A helical minibinder for the sulfur carrier protein ThiS

A surface that mixes greasy side chains, exposed backbone and scattered charges poses an awkward chemical problem: a binder must cover the nonpolar parts without stranding polar groups that were content in water. This site on ThiS, a sulfur carrier protein from a Nitrososphaeria archaeon, was such a surface, built mostly from loops and strands.

Target sequence: MTKVRTKYLAAMREFTEKPGEEIELPENATITTYIEEILKRYPEAKKYLLSNDGKLRDGINVAVNGDVVPRSRYEQTLLRDGDEVVIIPPIAGG

Starting binder, 64 residues: SPEEKEELLEEIEFLREFLEYMAKLMNRFRAKGETEGDEFITLESNYRGWLGEFFRKLEEYENQ

In silico complex, binder last:
Amino acid sequence: MTKVRTKYLAAMREFTEKPGEEIELPENATITTYIEEILKRYPEAKKYLLSNDGKLRDGINVAVNGDVVPRSRYEQTLLRDGDEVVIIPPIAGG
Amino acid sequence: SPEEKEELLEEIEFLREFLEYMAKLMNRFRAKGETEGDEFITLESNYRGWLGEFFRKLEEYENQ
């Protein structure tokens, strides 16, 4: 199991009702694995993270330990114990 | 009400912290000279959007 720390910023904080938490992920978890876990825990996140076709929205940034990771690398970017992961969604309604 | 004003102030403080965080990420791109890629452009667009929301909430707070 891999433990990562997450921060919930802006709209993410509203539906999680917390500033952050530790999330346990399976071994060899990637950024994609992390996003899937967030959607599982908080189904309301779909409107901020997914487009109408169920794919990840354009306009999202994900930072790991303060480095923004390109979307093309989400499936290959492994997460390690103690990593900090932050989703930056676009503003809703904009 | 005092409770609604306090909640609004907390929301404003969260947005300020979020904007500061995004500004730090943008500065890392600038330090590396990497400001032409999609990730920076997306981040800058997100920063501008949330900055607008921050000012809208400040206006709401000041009108109470």
């Amino acid at each position: 199991m891999t433990k990562v720390r997450t921060k919930y910023l802006a709209a993410m904080r509203e539906f999680t009702e917390k500033p952050g938490e530790e999330i346990e992920l399976p071994e060899n978890a990637t950024i994609t694995t992390y996003i899937e876990e967030i959607l599982k825990r908080y189904p309301e996140a779909k409107k901020y993270l997914l487009s109408n076709d169920g794919k990840l929205r354009d306009g999202i940034n994900v930072a790991v330990n303060g480095d923004v990771v390109p979307r093309s690398r989400y499936e290959q970017t492994l997460l390690r114990d103690g990593d900090e992961v932050v989703i930056i969604p676009p503003i809703a309604g904009g | 009400s005092p409770e609604e004003k306090e909640e609004l102030l907390e929301e404003i403080e969260f947005l300020r912290e979020f904007l500061e965080y995004m500004a730090k990420l943008m500065n890392r791109f600038r330090a590396k000279g990497e400001t032409e890629g999609d990730e920076f452009i997306t981040l800058e667009s997100n920063y501008r959007g949330w900055l607008g929301e921050f000012f809208r909430k400040l206006e709401e707070y000041e009108n109470q």

The structures and effects on binding described here were computed predictions, plausible perhaps, but never measured.

Two binder helices met the target. The first ran from target Arg13 across Leu9 and Ile88 to Asp67 and Val68, while the second lay along Asn61 and the Pro89 to Ile91 loop. In each round, a script mutated the incumbent, the best design so far.

Round 1 tried p.Glu17Asp/p.Phe29Tyr. Binder Glu17 had no steady contact, and Phe29 rested on target Val68. The pair was expected to hurt considerably. Tyr29 added a hydrogen bond to the Val68 backbone and Asp17 stayed unengaged, but binder Leu25 lost Val68 and Glu39 lost its backbone bond to target Asn61. Those losses may have outweighed the new bond.

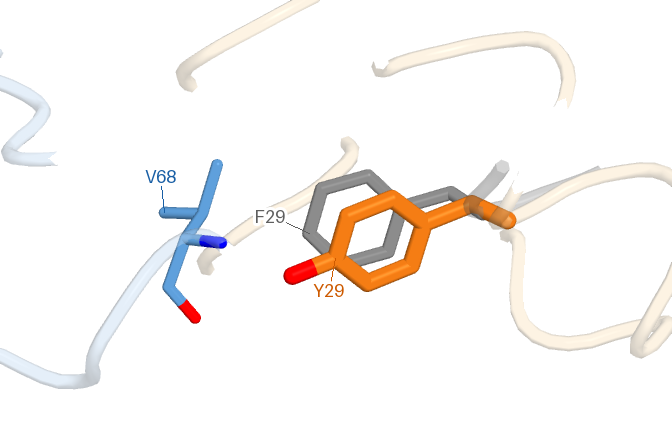
The p.Phe29Tyr site beside target Val68, with the old side chain gray, the new one orange and the target blue. Dashes in these pictures mark polar contacts in a single prediction; the description keeps to bonds found in a majority of the models.

In round 2, p.Tyr21Ile replaced a ring that covered target Leu9, Val86 and Ile88. It ranked worse. Ile21 only grazed target Lys7, and although binder Glu17 gained a salt bridge to that lysine, binder Glu11 neared the like-charged target Glu14. The shorter, branched side chain probably could not span the nonpolar patch.

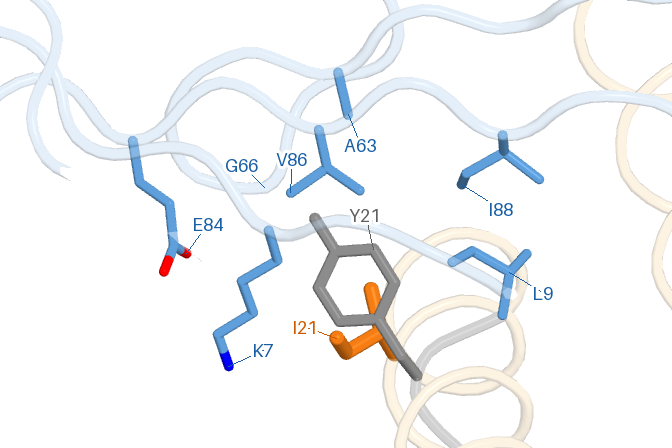
The p.Tyr21Ile site with target Lys7, Leu9, Val86 and Ile88.

Round 3 made p.Met22Glu, where methionine leaned on target Ile88. This was predicted to destabilize the complex severely. Glu22 still touched Ile88, but binder residues 39, 42 and 43 lost contacts with target Asn61. A carboxylate pressed against hydrocarbon sheds water without gaining a partner, a likely source of the penalty.

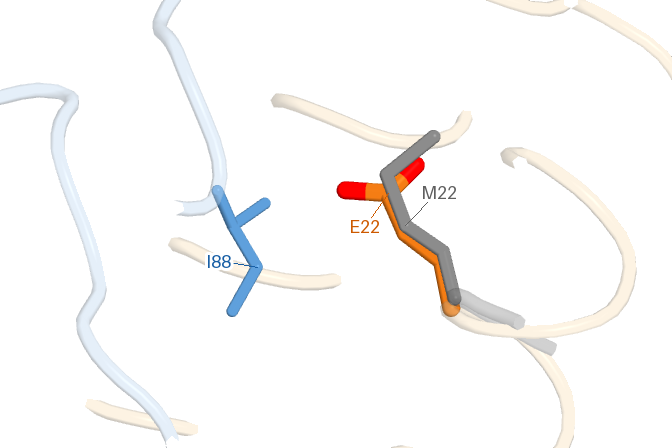
The p.Met22Glu site against target Ile88.

Round 4 combined p.Phe18Ile/p.Glu39Gln. Binder Phe18 covered target Leu9, Ala10 and Ile88, while Glu39 lay on Val68 and Pro70 and bonded to Asn61 through its own backbone. The variant ranked far worse. It had no reliable placement on the target, so neither mutation could be singled out.

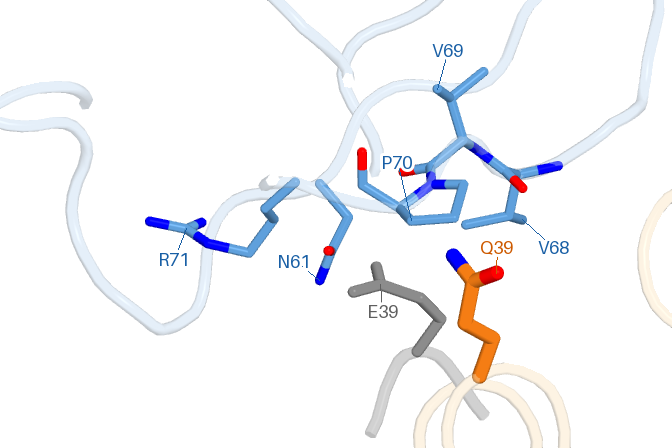
The p.Glu39Gln site with target Asn61, Val68 and Pro70.

Round 5 tested p.Phe29Arg alone, exchanging the ring on target Val68 for a long cation. It was expected to enhance affinity and became the incumbent. Arg29 formed a salt bridge with target Asp67 and a hydrogen bond to the Val68 backbone. Binder Lys32 also paired with Asp67, while Arg28 gave up its own bridge. Since tyrosine had reached the same backbone, charge pairing seemed the likelier advantage.

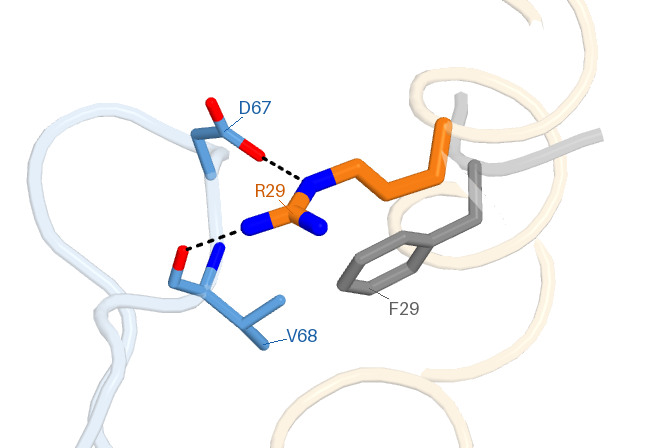
The p.Phe29Arg site with target Asp67 and Val68.

Round 6 introduced p.Glu39Phe/p.Asn46Val. Binder Glu39 now lay across target Val68, Val69 and Pro70, and Asn46 touched Pro90 while hydrogen bonding to Asn61 and the Gly59 backbone. A steep drop in binding was predicted. No dependable pose emerged. Valine cannot make those side-chain bonds, though the bulky Phe39 could equally have mattered.

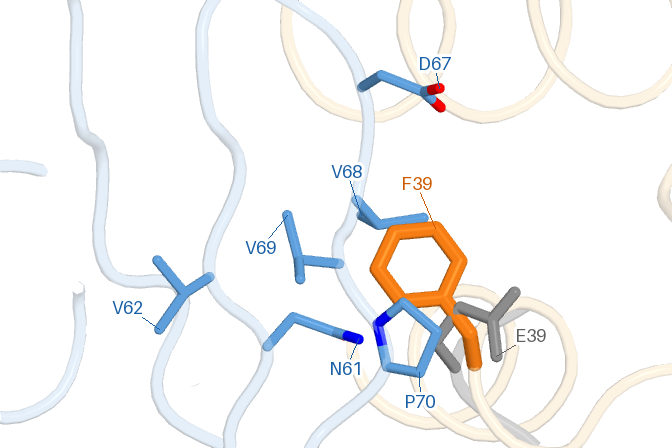
The p.Glu39Phe site, overlaid on the earlier pose, with target Asn61, Val68, Val69 and Pro70.

Round 7 paired p.Leu25Gln/p.Glu39Gln, altering the binder leucine on target Ala63 and Gly66 along with the glutamate on Val68 through Pro70. The combination was expected to reduce affinity sharply. The binder's position was again uncertain. Gln39 was shared with round 4, which raised suspicion without isolating it.

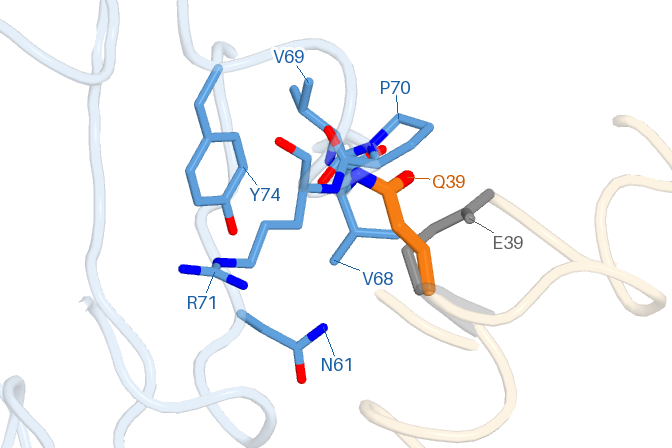
The p.Glu39Gln site, superimposed on the earlier pose, with target Asn61 and Val68 through Arg71.

In round 8, p.Glu39Asp/p.Asn46Tyr shortened the side chain on target Val68 through Pro70 and enlarged the one bonded to Gly59 and Asn61. The design ranked much worse, and no convincing arrangement was found. Keeping the negative charge at binder position 39 was not enough in this pairing, perhaps because aspartate lacked reach or tyrosine lacked room.

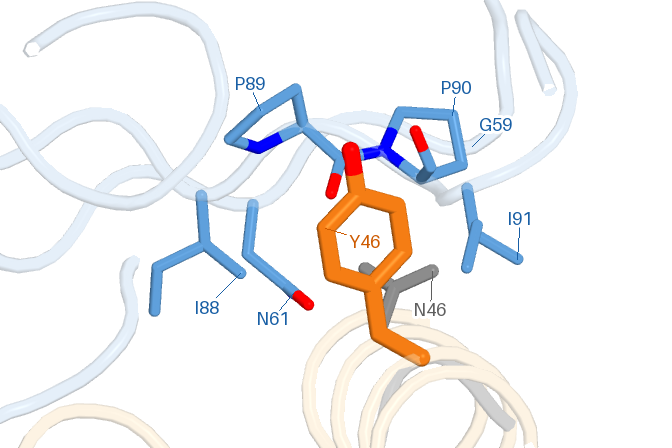
The p.Asn46Tyr site, overlaid on the earlier pose, with target Gly59, Asn61 and Ile88 through Ile91.

Round 9 put hydrocarbons at the same two binder positions with p.Glu39Val/p.Asn46Leu, replacing the glutamate on target Val68 through Pro70 and the amide at Gly59 and Asn61. It was predicted to diminish binding greatly. With no trustworthy pose to inspect, the loss of polar partners for the target remained only a plausible explanation.

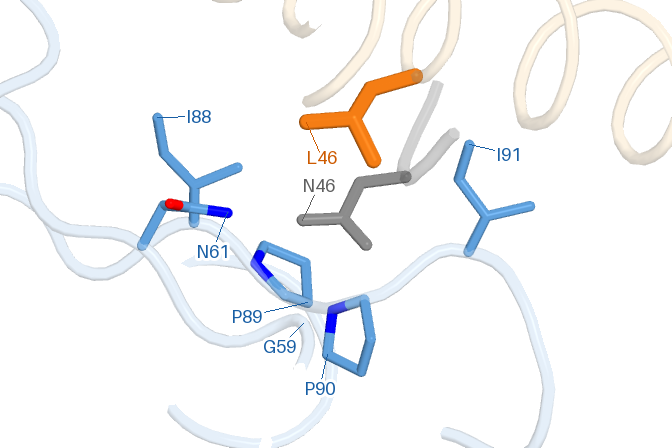
The p.Asn46Leu site with target Gly59, Asn61 and Pro90.

Round 10 made p.Arg28Glu/p.Arg29Lys. Binder Arg28 lay against target Asp67, and Arg29 held that carboxylate and the Val68 backbone. The mutations were expected to hurt badly. The binder shifted, and neither new residue kept a steady contact. Glu28 may have been repelled by Asp67, and lysine may have lacked the broad hydrogen-bonding head needed to stand in for arginine.

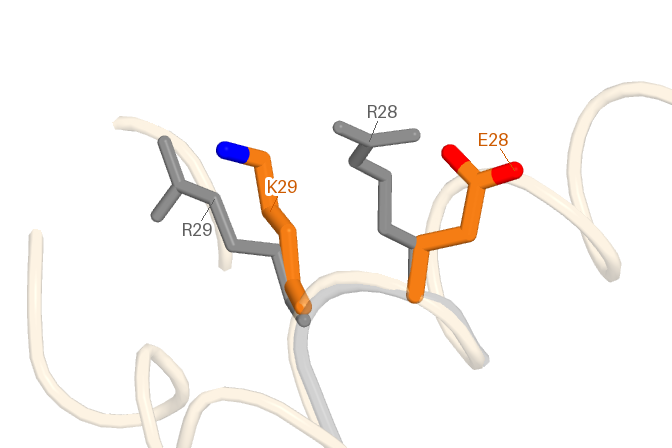
The p.Arg28Glu/p.Arg29Lys sites, with the old binder laid onto the new pose and no target residue near enough to draw.

Round 11 tried p.Thr42Ile at a binder residue touching target Gly59 and Asn61. The ranking was essentially unchanged, and the incumbent stayed. Ile42 kept only the Gly59 contact, suggesting that the threonine hydroxyl contributed little.

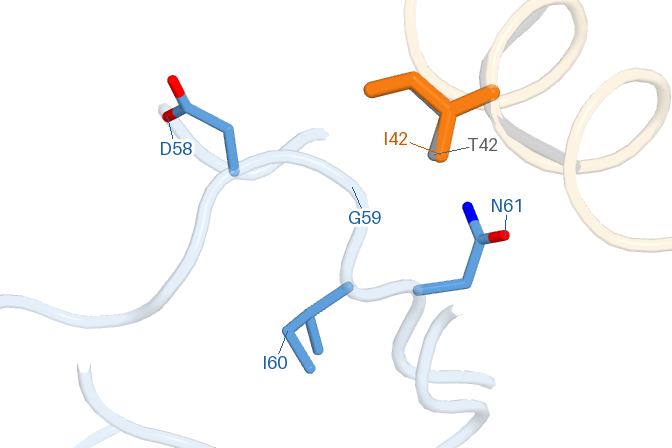
The p.Thr42Ile site with target Gly59 and Asn61.

Round 12 brought p.Phe18Asp/p.Leu25Ala, shrinking the ring on target Leu9, Ala10 and Ile88 and the leucine on Ala63 and Gly66. The pair was predicted to stabilize the complex and was carried forward. Asp18 still touched Leu9, but also bonded to the Ala10 backbone and formed a salt bridge with target Arg13. Ala25 merely brushed Gly66. Binder Tyr21 gained a hydrogen bond to target Glu84, while Asn46 traded Asn61 for the Ile88 backbone. Unlike Glu22 earlier, this acid found polar partners, which may explain the gain, though Ala25 could have shared the credit.

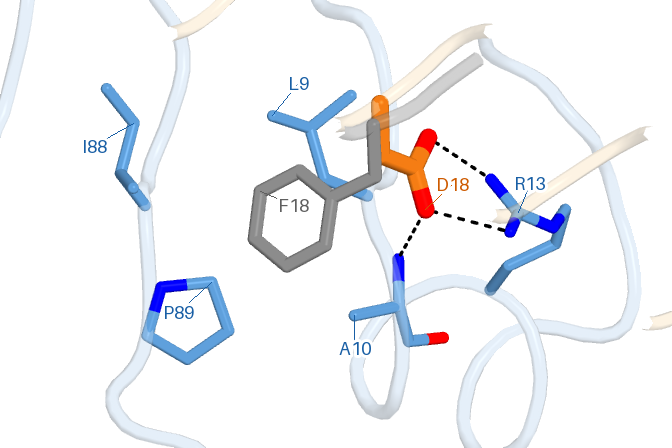
The p.Phe18Asp site with target Leu9, Ala10, Arg13 and Ile88.

Round 13 tested p.Glu39Leu/p.Trp50Leu. Binder Glu39 still lay on target Val68 through Pro70, and Trp50 covered Ala10, Pro90 and Ile91 while bonding to the Pro89 backbone. Predicted affinity fell markedly. Leu39 retained Val68 and Pro70, Leu50 reached only Ile91, and binder Arg29 lost its bridge to Asp67. Giving up both a ring and a hydrogen-bond donor at position 50 probably contributed.

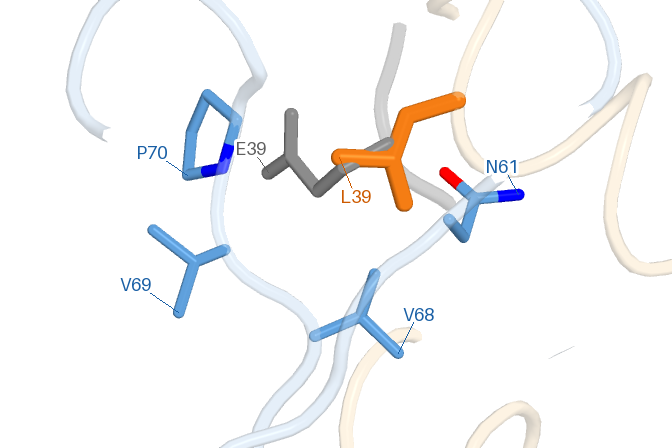
The p.Glu39Leu site with target Asn61, Val68, Val69 and Pro70.

In round 14, p.Phe14Glu/p.Trp50Tyr changed the binder ring lying on target Arg13 and the tryptophan spanning Ala10 and the Pro89 loop. This was predicted to boost binding, making it the new incumbent. Binder Glu14 kept the Arg13 contact and added a salt bridge. Tyr50 preserved Ala10, Ile91 and the Pro89 backbone bond, and binder Asn46 regained target Asn61. A second acid at the arginine was an appealing explanation, but the two mutations were not separated.

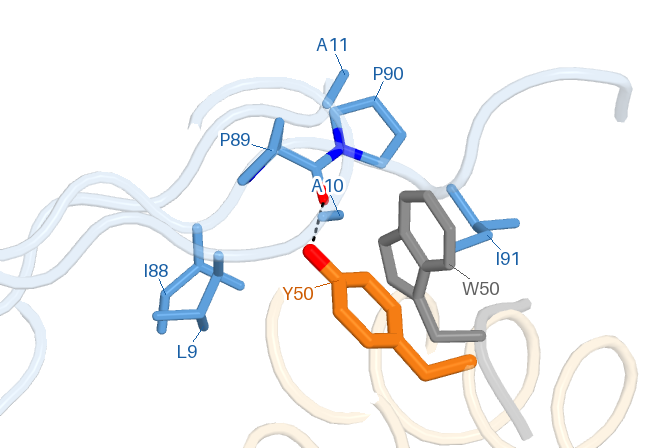
The p.Trp50Tyr site with target Ala10, Pro89, Pro90 and Ile91.

Round 15 made p.Glu53Gln, neutralizing a binder residue that rested on target Ile91. It was expected to make little difference and was not kept. Gln53 made the same contact, so the charge apparently mattered little.

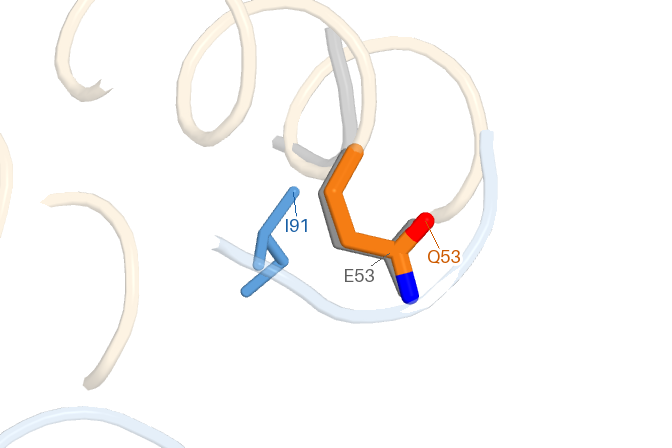
The p.Glu53Gln site beside target Ile91.

Round 16 combined p.Glu14Tyr/p.Asn46Leu, replacing the binder acid paired with target Arg13 and the amide bonded to Gly59 and Asn61. It ranked far worse. Tyr14 touched Arg13 without a salt bridge, Leu46 sat against Asn61 and Ile88 without hydrogen bonds, and binder Tyr21 and Met22 both left Ile88. Simple contact seemed a poor substitute for the polar interactions.

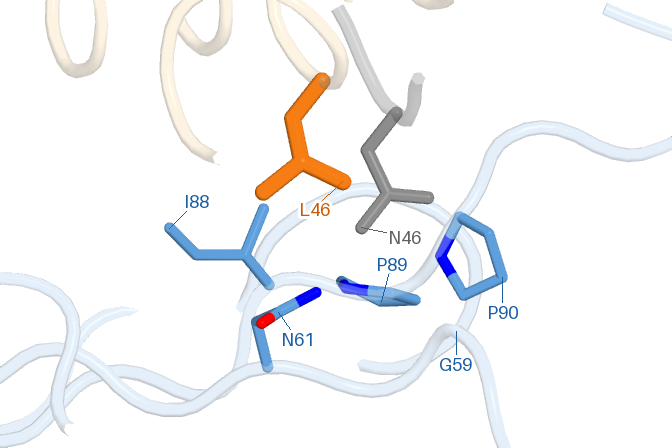
The p.Asn46Leu site with target Gly59, Asn61 and Ile88.

The best design overall was therefore the one from round 14, carrying p.Phe14Glu/p.Phe18Asp/p.Leu25Ala/p.Phe29Arg/p.Trp50Tyr. It ranked far better than the start, and its interface was predicted with confidence.

Final binder: SPEEKEELLEEIEELREDLEYMAKAMNRRRAKGETEGDEFITLESNYRGYLGEFFRKLEEYENQ

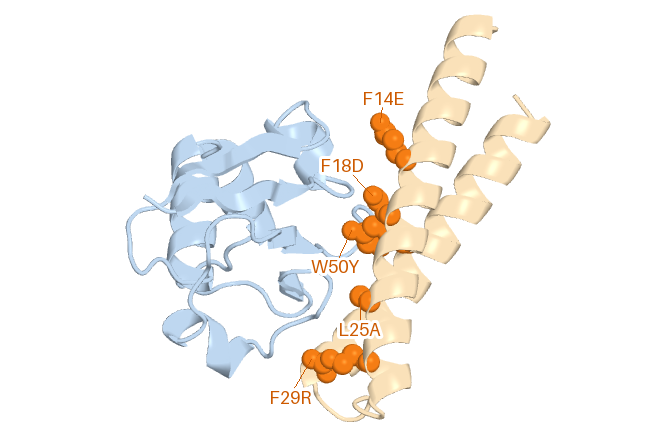
The final complex, with the target pale blue, the binder pale orange and the mutated side chains as orange spheres.

The predictions favored a nonpolar center flanked by matched charges. At the center, binder Tyr21 and Met22 covered target Ile88, with the tyrosine also reaching Val86 and Glu84. On one flank, acids at binder positions 14 and 18 met target Arg13. On the other, Arg29, supported by Arg28 and Lys32, met target Asp67. On the second helix, the preferred set was Glu39 along target Val68 through Pro70, Asn46 bonding to Gly59 and Asn61, and an aromatic hydrogen-bond donor at position 50 facing the Pro89 backbone. Binder position 25 could be small, and positions 42 and 53 tolerated the substitutions tried.

The predictions argued against isoleucine at binder position 21, an acid against target Ile88, and weakening the positive cluster at target Asp67. Every variant that replaced binder Glu39 or Asn46 also fared much worse, although always with a second mutation, so keeping both was the cautious choice.